Biochemist: The target is the cell division protein ZapA from Clostridia: MNIVTVSINDVDYNLKGEENDEYLKKVADYVDKKMKTIMESNPKLSGTAAAVLTAVNVVDDLFKCEVSYKGLNEEIRNLKAKEKDYEEQIAALKELVARVQGENSELLQKLNDSKVDENLKAKDEELARLKEEVEKLKEELKNTKNSFEKNKAENKELKFQLRSARYKINYLEQELVENQINLAKIKKMSNPLINHEKIK

The starting minibinder is: SDEERPVSMEPSGGPASHEDRAIALLLGLVPPVRGHPANLEVTRVSAPRPARIPVPLPPTREGIRAALRLMFRILRAE

Backbone model:
């Protein structure tokens, strides 16, 4: 277990836990800044009252962040389902391409094996049709390859967005807390029970 | 030596103050990146008496509410 010394509300504490030192210092800095901001805005609050008000604000922001996190998880689930559907479509198209390429090779082999002059005109017409079909299949193959690369790039982008969403939650906690503290403080200051400075 | 007393608080050892207990609870509410620190111990440096971190019962809404309820009890006792 790691032990780290931190300062919270100008009092030194030893934190002992299984988390690394950098994390424990971050938590302490986060709490200290929130408490000091609240106490600066409300100088008559005791340290205990400031800690409780800070905790209410942290929990409120956590629940709001949890709602957003659940929404992102649902979006991730939907995107993974779409990814699987694309993978199935790509596999089906690859099989179609392989079948068409096999048929093309067979037709070219038959054309190559024919030496009958009687059928030369019919074979020329069939060759023209087959050449047109080959060009259509080449275009379809090109489009399928482009679609495959696009889906691969989208998959990579979606994986990046998933990772970024996790980091955004941490960043938004800081920014949301900064913005939401003023709102929660205003609401708490207008509450008669909280603004009653009945300190025993 | 270099011992500076923060604002009138005595470091001379009594039970953990209401503020120390509230701060310990607040530290337990901040969600960890990798998992909840279930065994976080908080000790005031100049009065080395561990403040028990009330680990919220699992990291759930119910556990968080239990921690807040305890913090309000501490505040009322002050």
């Amino acid at each position: 277990m790691n032990i780290v010394t931190v300062s919270i509300n100008d009092v030194d504490y030893n934190l002992k836990g299984e988390e690394n030192d950098e994390y424990l210092k971050k938590v302490a800095d986060y709490v200290d800044k929130k408490m000091k901001t609240i106490m600066e805005s409300n100088p008559k609050l005791s340290g205990t009252a400031a800690a409780v008000l800070t905790a209410v604000n942290v929990v409120d922001d956590l629940f709001k962040c949890e709602v957003s996190y659940k929404g992102l998880n649902e979006e991730i689930r939907n995107l993974k389902a779409k990814e699987k559907d694309y993978e199935e479509q790509i596999a089906a198209l690859k099989e179609l391409v392989a079948r068409v390429q096999g048929e093309n090779s067979e037709l070219l082999q038959k054309l190559n094996d024919s030496k009958v002059d009687e059928n030369l005109k019919a074979k020329d017409e069939e060759l023209a049709r087959l050449k047109e079909e080959v060009e259509k299949l080449k275009e379809e193959l090109k489009n399928t390859k482009n679609s495959f690369e696009k889906n691969k790039a989208e998959n990579k982008e979606l994986k990046f967005q998933l990772r970024s969403a996790r980091y955004k939650i941490n960043y938004l906690e800081q920014e949301l807390v900064e913005n939401q503290i003023n709102l929660a403080k205003i609401k708490k200051m207008s509450n008669p029970l909280i603004n009653h400075e009945k300190i025993k | 030596s270099d011992e500076e007393r923060p604002v009138s608080m005595e470091p001379s050892g009594g039970p953990a103050s209401h503020e120390d207990r509230a701060i310990a609870l607040l530290l337990g509410l901040v969600p960890p990146v990798r998992g909840h620190p279930a065994n976080l111990e908080v000790t005031r440096v100049s009065a080395p008496r561990p403040a028990r971190i009330p680990v919220p019962l699992p990291p759930t809404r119910e556990g968080i509410r239990a921690a807040l309820r305890l913090m309000f009890r501490i505040l009322r006792a002050e």

Structural biologist: All structures and binding outcomes here come from a model's predictions for each variant, not from measurements.

Biochemist: The first candidate is Leu68Glu/Glu78Arg. Binder Leu68 rests on target Ala55, Val56 and Val59, and binder Glu78 hydrogen-bonds to target Ser46 and Thr48. Does this favour or disfavour binding?

Structural biologist: It is predicted to disfavour binding strongly, so the starting design remains the parent, the best so far. The model cannot place this binder reliably. Burying a charge among nonpolar side chains is probably costly, though losing the Glu78 hydrogen bonds may also matter.

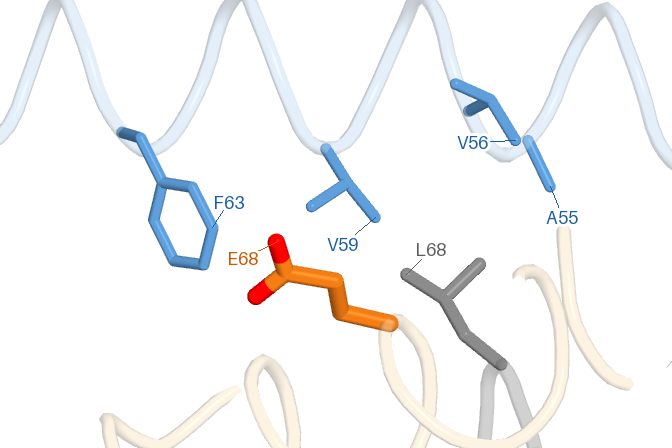
Leu68Glu near target Ala55, Val56 and Val59, with the old side chain gray, the new one orange and target residues blue. Here and below, any dashes link polar atoms that lie close in one sampled model; some don't hold up in repeat predictions, and the text doesn't count them.

Biochemist: Binder Leu26, in helix 1, sits among target Val31, Met35, Ala51, Thr54 and Ala55. Binder Val45, in a loop, touches target Asp12 and Tyr13. Would Leu26Ile/Val45Trp bind more strongly or weakly?

Structural biologist: Far more weakly, by prediction, with no dependable binding pose. Isoleucine branches nearer the backbone and may fit the leucine's pocket poorly, or tryptophan may be too bulky beside the target's strand.

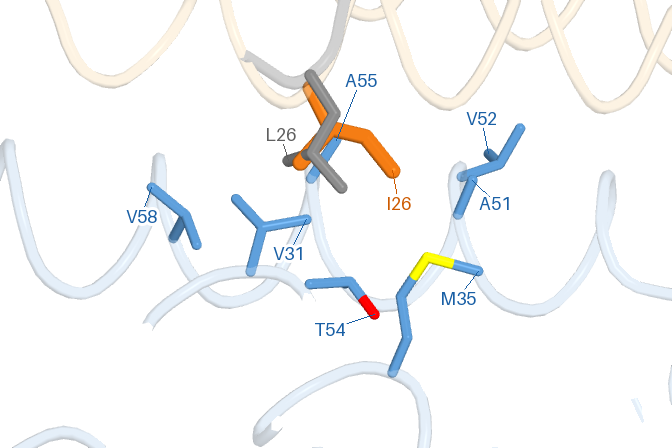
Leu26Ile, laid onto the parent's pose, among target Val31, Met35, Ala51, Thr54 and Ala55.

Biochemist: Binder Leu27 contacts target Ile8 and Val31, and binder Pro32 lies against target Tyr23. Does Leu27Trp/Pro32Val improve binding?

Structural biologist: No, predicted binding is much worse. Trp27 reaches target Val6, Ile8, Leu15, Val27 and Ala28, while Val32 holds no lasting contact. The binder shifts, its Leu26 losing target Val31 and its Met71 losing target Ala51. The large ring may gain its contacts by displacing its neighbours.

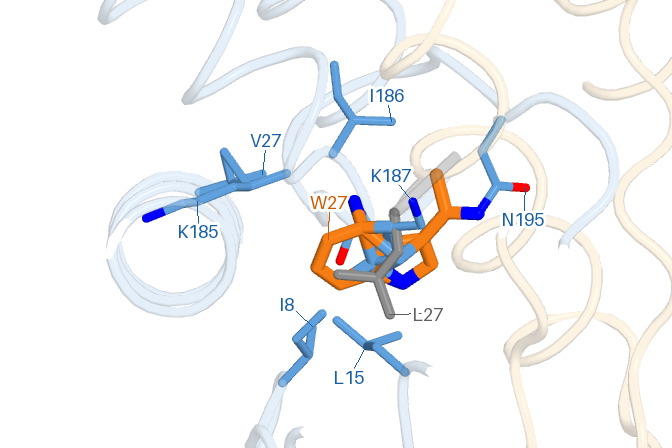
Leu27Trp beside target Ile8, Leu15 and Val27.

Biochemist: Binder Arg61, in helix 2, touches target Phe63 and forms a salt bridge with target Glu66. Binder Glu78 bonds to target Ser46 and Thr48. Does Arg61Asn/Glu78Asp favour or disfavour binding?

Structural biologist: It does neither in the model, so the parent stays. Asn61 only grazes target Glu66, and Asp78 keeps the hydrogen bond to target Thr48. The pose moves and a few other contacts change, but the salt bridge appears dispensable.

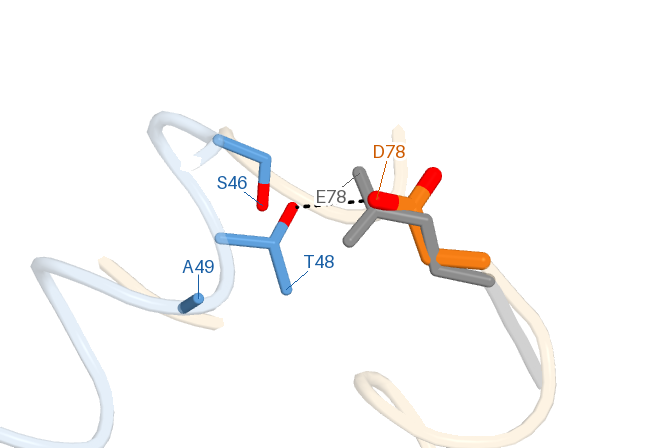
Glu78Asp beside target Ser46, Thr48 and Ala49.

Biochemist: Binder Glu19 hydrogen-bonds to target Asn9, touches Gly47 and has a backbone hydrogen bond with Thr48. Binder Leu68 covers target Ala55, Val56 and Val59. Is Glu19Leu/Leu68Tyr a stronger or weaker binder?

Structural biologist: Much weaker, as computed, and its placement is uncertain. Leucine cannot make glutamate's side-chain hydrogen bonds, and tyrosine may crowd the nonpolar patch. Either could be responsible.

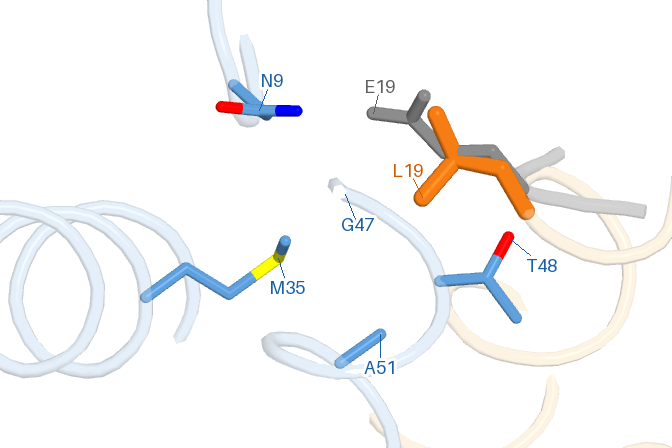
Glu19Leu near target Asn9, Gly47 and Thr48.

Biochemist: Binder Glu41, in strand 2, pairs backbone to backbone with target Lys16. Binder Met71 lies on target Ala51, Val52 and Ala55. Does Glu41Trp/Met71Gln improve binding?

Structural biologist: No, expected binding falls sharply, and no reliable complex emerges. Glutamine probably pays to bury its polar amide on that nonpolar surface. Tryptophan could in principle keep the backbone pairing, but it puts bulk in place of an acid beside a lysine.

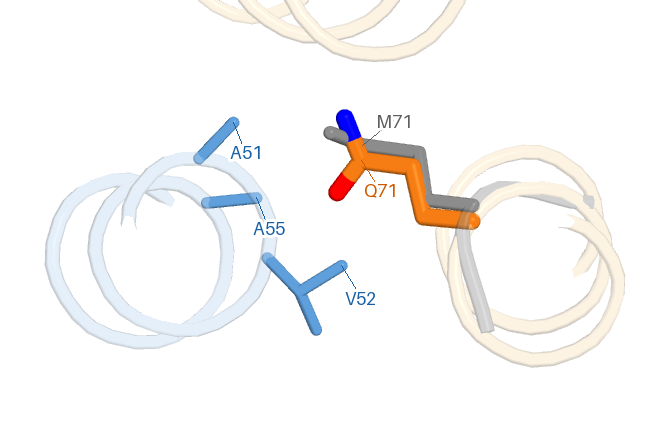
Met71Gln against target Ala51, Val52 and Ala55.

Biochemist: Comment on Glu19Lys/Leu40Val. Binder Glu19 engages target Asn9, Gly47 and Thr48, while binder Leu40 only brushes target Leu15, Lys16, Gly17 and Leu24.

Structural biologist: It heavily disfavours predicted binding, leaving no trustworthy pose. Both candidates lacking binder Glu19 fare badly, which suggests this polar site prefers a hydrogen-bond acceptor, though each carries a second change.

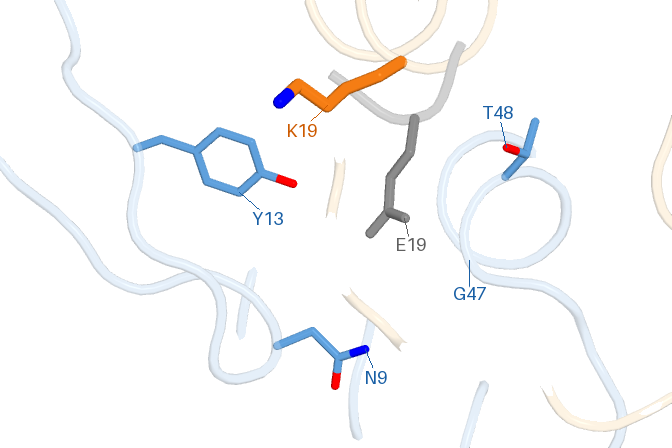
Glu19Lys near target Asn9, Tyr13, Gly47 and Thr48.

Biochemist: Binder Pro31 ends helix 1 against target Leu62. Binder Asn39, in strand 2, skims target Lys16, Gly17 and Glu18. Would you call Pro31Ala/Asn39Arg stronger or weaker?

Structural biologist: Stronger in the prediction, and it becomes the parent. Ala31 lightly touches target Tyr23 and Val27, and Arg39 skims the same residues as before. The binder resettles, its Ala22 meeting target Thr48 and its Val30 gaining target Val31 and Val58. Removing proline may let the helix seat better, and arginine may be attracted to target Glu18, but I cannot divide the credit.

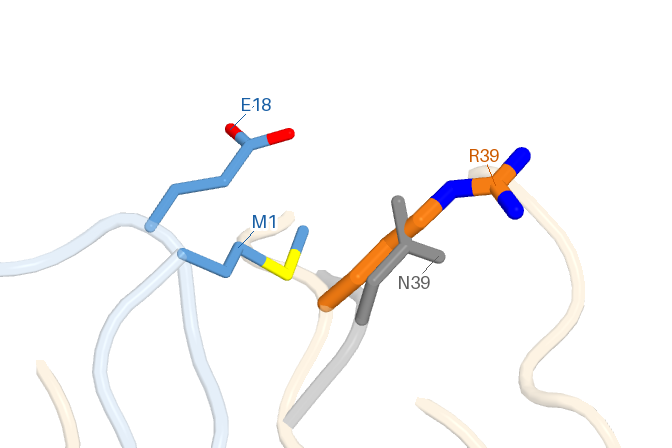
Asn39Arg near target Met1 and Glu18.

Biochemist: Binder Glu41 pairs with and leans on target Lys16, and binder Arg61 meets target Phe63 and Glu66. Does Glu41Lys/Arg61Glu improve on the new parent?

Structural biologist: No, modelled binding is far worse, with no convincing pose. Each reversal would bring like charges together, lysine by target Lys16 and glutamate by target Glu66. Repulsion may cost more than simply giving up a salt bridge, as Asn61 does.

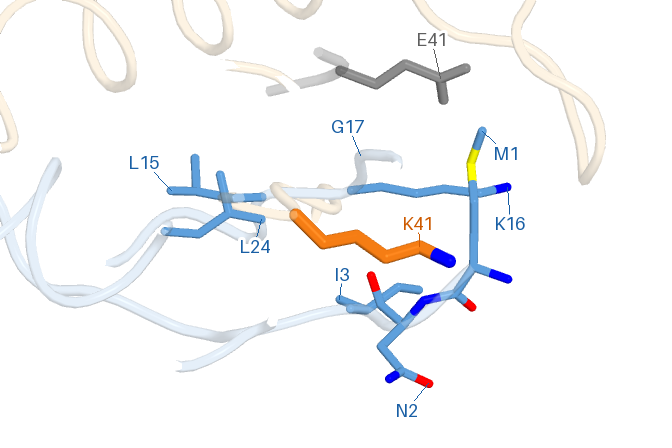
Glu41Lys, laid onto the parent's pose, near target Leu15, Lys16 and Gly17.

Biochemist: Binder Ala22 sits against target Thr48, and binder Arg44 lies along target Val11 and Tyr13. Does Ala22Tyr/Arg44Val favour or disfavour binding?

Structural biologist: The model disfavours it strongly and cannot settle on a pose. Tyrosine probably lacks room where alanine fits, and valine may be too short to replace arginine's packing.

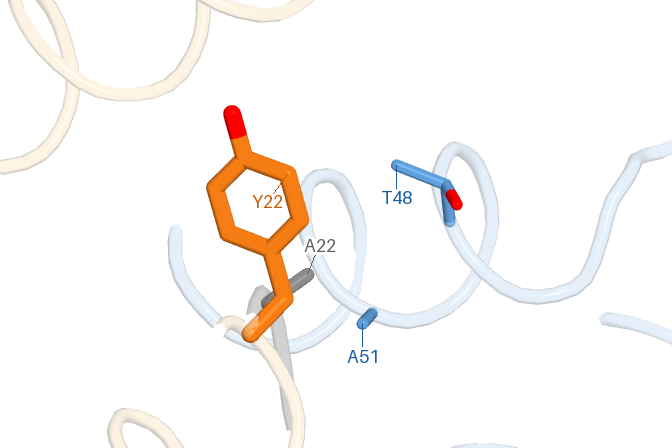
Ala22Tyr, laid onto the parent's pose, beside target Thr48 and Ala51.

Biochemist: Binder His36 is in a loop and has no consistent target contact. Would His36Arg give a stronger or weaker binder?

Structural biologist: A stronger one, by prediction, so the change joins the parent. Arg36 has no stable contact in this candidate either, so contacts do not explain the gain. Attraction to target Glu18 and Glu19 is one possibility.

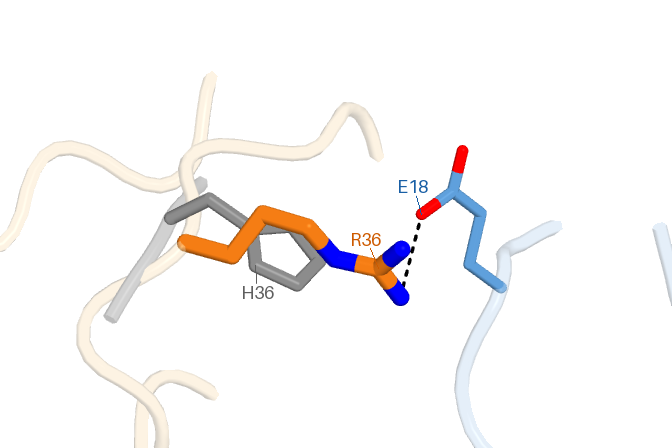
His36Arg near target Glu18, with the earlier binder laid onto the candidate's pose.

Biochemist: Binder Val45 pairs with the backbone of target Asp12 and touches Asp12, Tyr13 and Asn14. Binder Arg65, in helix 2, has no regular target partner. Does Val45Tyr/Arg65His improve binding?

Structural biologist: No, computed binding is much worse, and the contacts cannot be assigned reliably. Both candidates with an aromatic residue at 45 lose heavily, hinting at limited room, although neither isolates that change.

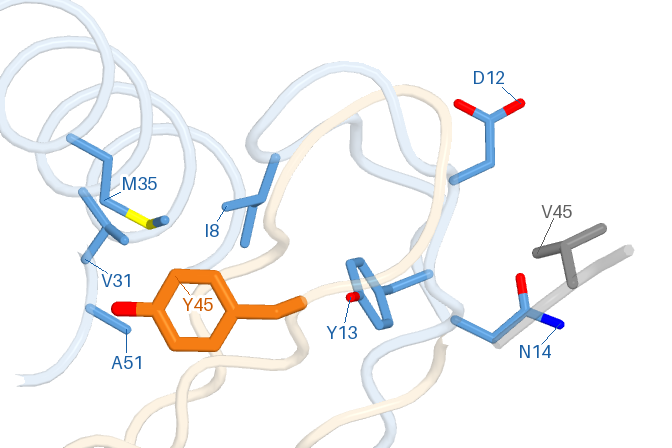
Val45Tyr, laid onto the parent's pose, beside target Asp12, Tyr13 and Asn14.

Biochemist: Binder Asp20, in helix 1, touches and hydrogen-bonds to target Tyr13. Does Asp20Trp favour or disfavour binding?

Structural biologist: It disfavours binding in the model. Trp20 still lies against that tyrosine, but the hydrogen bond disappears and the pose shifts. A larger surface apparently does not replace the polar interaction.

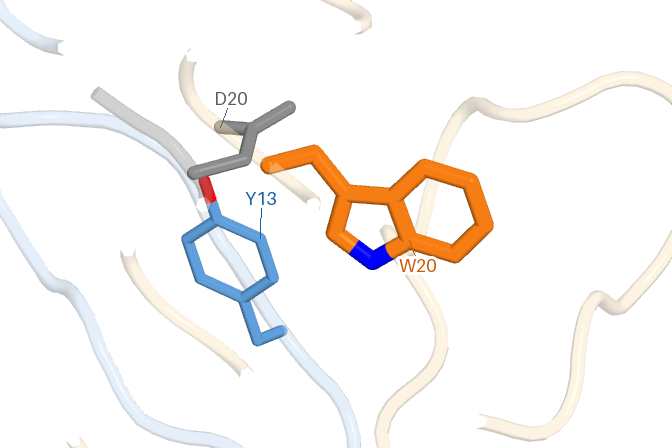
Asp20Trp beside target Tyr13.

Biochemist: Binder Leu75, in helix 2, covers target Thr48, Ala49 and Val52, and binder Glu78 bonds to target Ser46 and Thr48. Is Leu75Ala/Glu78Ser stronger or weaker?

Structural biologist: Weaker, as predicted. Ala75 only grazes target Thr48 and Val52, and Ser78 scarcely reaches Thr48. The binder moves, and its Ala22 loses that threonine too. Both replacements seem too short for this site.

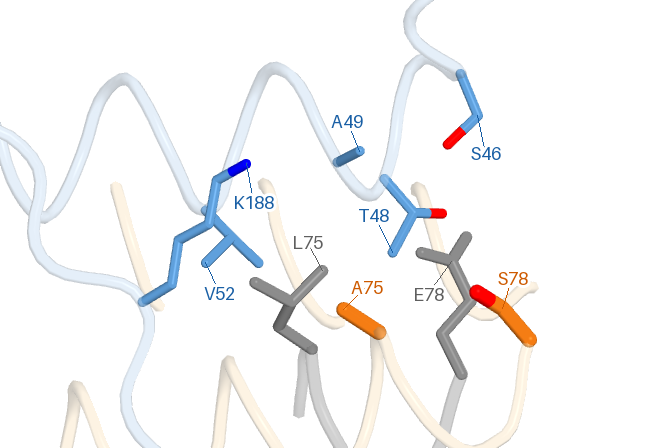
Leu75Ala/Glu78Ser near target Ser46, Thr48, Ala49 and Val52.

Biochemist: Binder Pro37, in a loop, makes no persistent target contact in the current parent. Does Pro37Glu improve binding?

Structural biologist: No, it makes predicted binding worse. Glu37 finds no lasting partner, and the pose shifts. Binder Ala31 trades its backbone hydrogen bond to target Tyr23 for packing, and binder Val33 loses that tyrosine. Proline may hold the loop in shape, or an acid may be unwelcome near the target's glutamates.

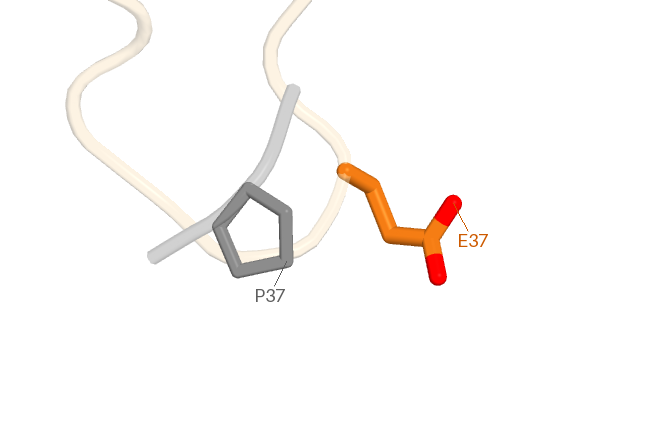
Pro37Glu, with the earlier binder laid onto the candidate's pose.

Biochemist: Neither binder Pro56, in strand 3, nor binder Arg65 consistently touches the target. Does Pro56Val/Arg65Glu favour or disfavour binding?

Structural biologist: It is predicted to favour binding, and both changes are kept. Neither new residue makes a stable target contact, though binder Leu27 gains target Leu15. The effect is presumably indirect, perhaps because valine suits a strand better than proline, but the contacts do not establish a cause.

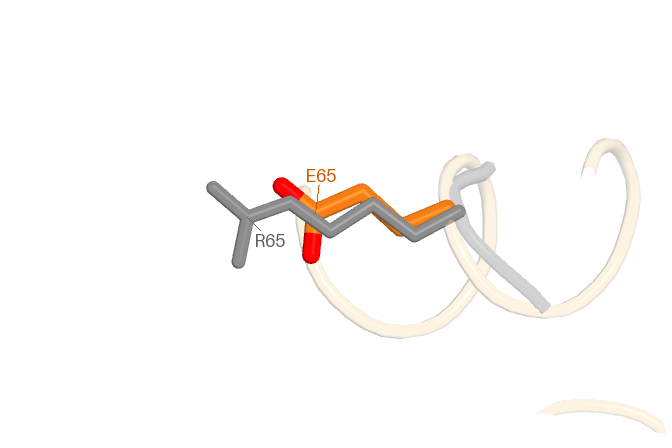
Arg65Glu, with the earlier binder laid onto the candidate's pose.

Biochemist: Which design is best overall?

Structural biologist: The one carrying Pro31Ala/His36Arg/Asn39Arg/Pro56Val/Arg65Glu, which has a confidently modelled interface and far better predicted binding than the start: SDEERPVSMEPSGGPASHEDRAIALLLGLVAPVRGRPARLEVTRVSAPRPARIPVVLPPTREGIEAALRLMFRILRAE

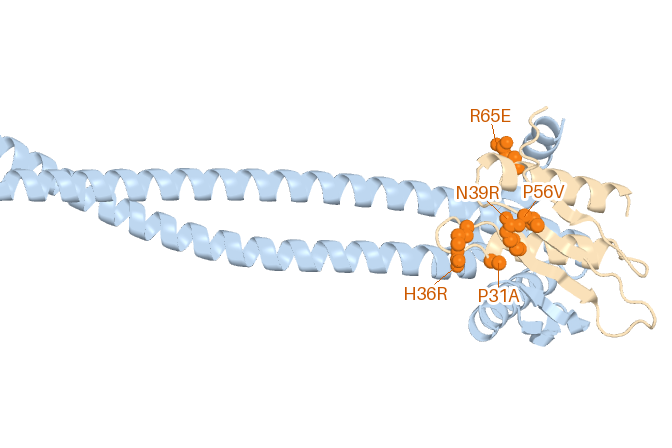
The whole final complex, with the target pale blue, the binder pale orange and side chains that differ from the start as orange spheres.

Biochemist: What does this target want from a binder?

Structural biologist: The predictions favour two nonpolar helical faces. Binder Ile23, Leu26, Leu27, Leu29 and Val30 cover a surface that includes target Ile8, Val31, Met35 and Ala55. Binder Ile64, Leu68, Met71, Phe72 and Leu75 follow the target helix from Thr48 to Phe63. Alongside, binder Glu41, Thr43 and Val45 pair with the backbone of target Lys16, Asn14 and Asp12.

They also favour acids that hydrogen-bond: binder Glu19 to target Asn9, binder Asp20 to target Tyr13, and binder Glu78 to target Ser46 and Thr48, where aspartate seems tolerated. The gains come outside the core, in candidates that replace prolines 31 and 56 or add arginines. In the final model, binder Arg36 and Arg39 form salt bridges with target Glu19 and Glu18 respectively, though only His36Arg is shown to help on its own.

The predictions argue against tryptophan at binder position 20 and glutamate at 37. Less certainly, because those changes come in pairs, they discourage polar or shortened side chains on the nonpolar faces, large aromatics at 22, 27, 45 and 68, and charge reversals at 19, 41, 61 and 78.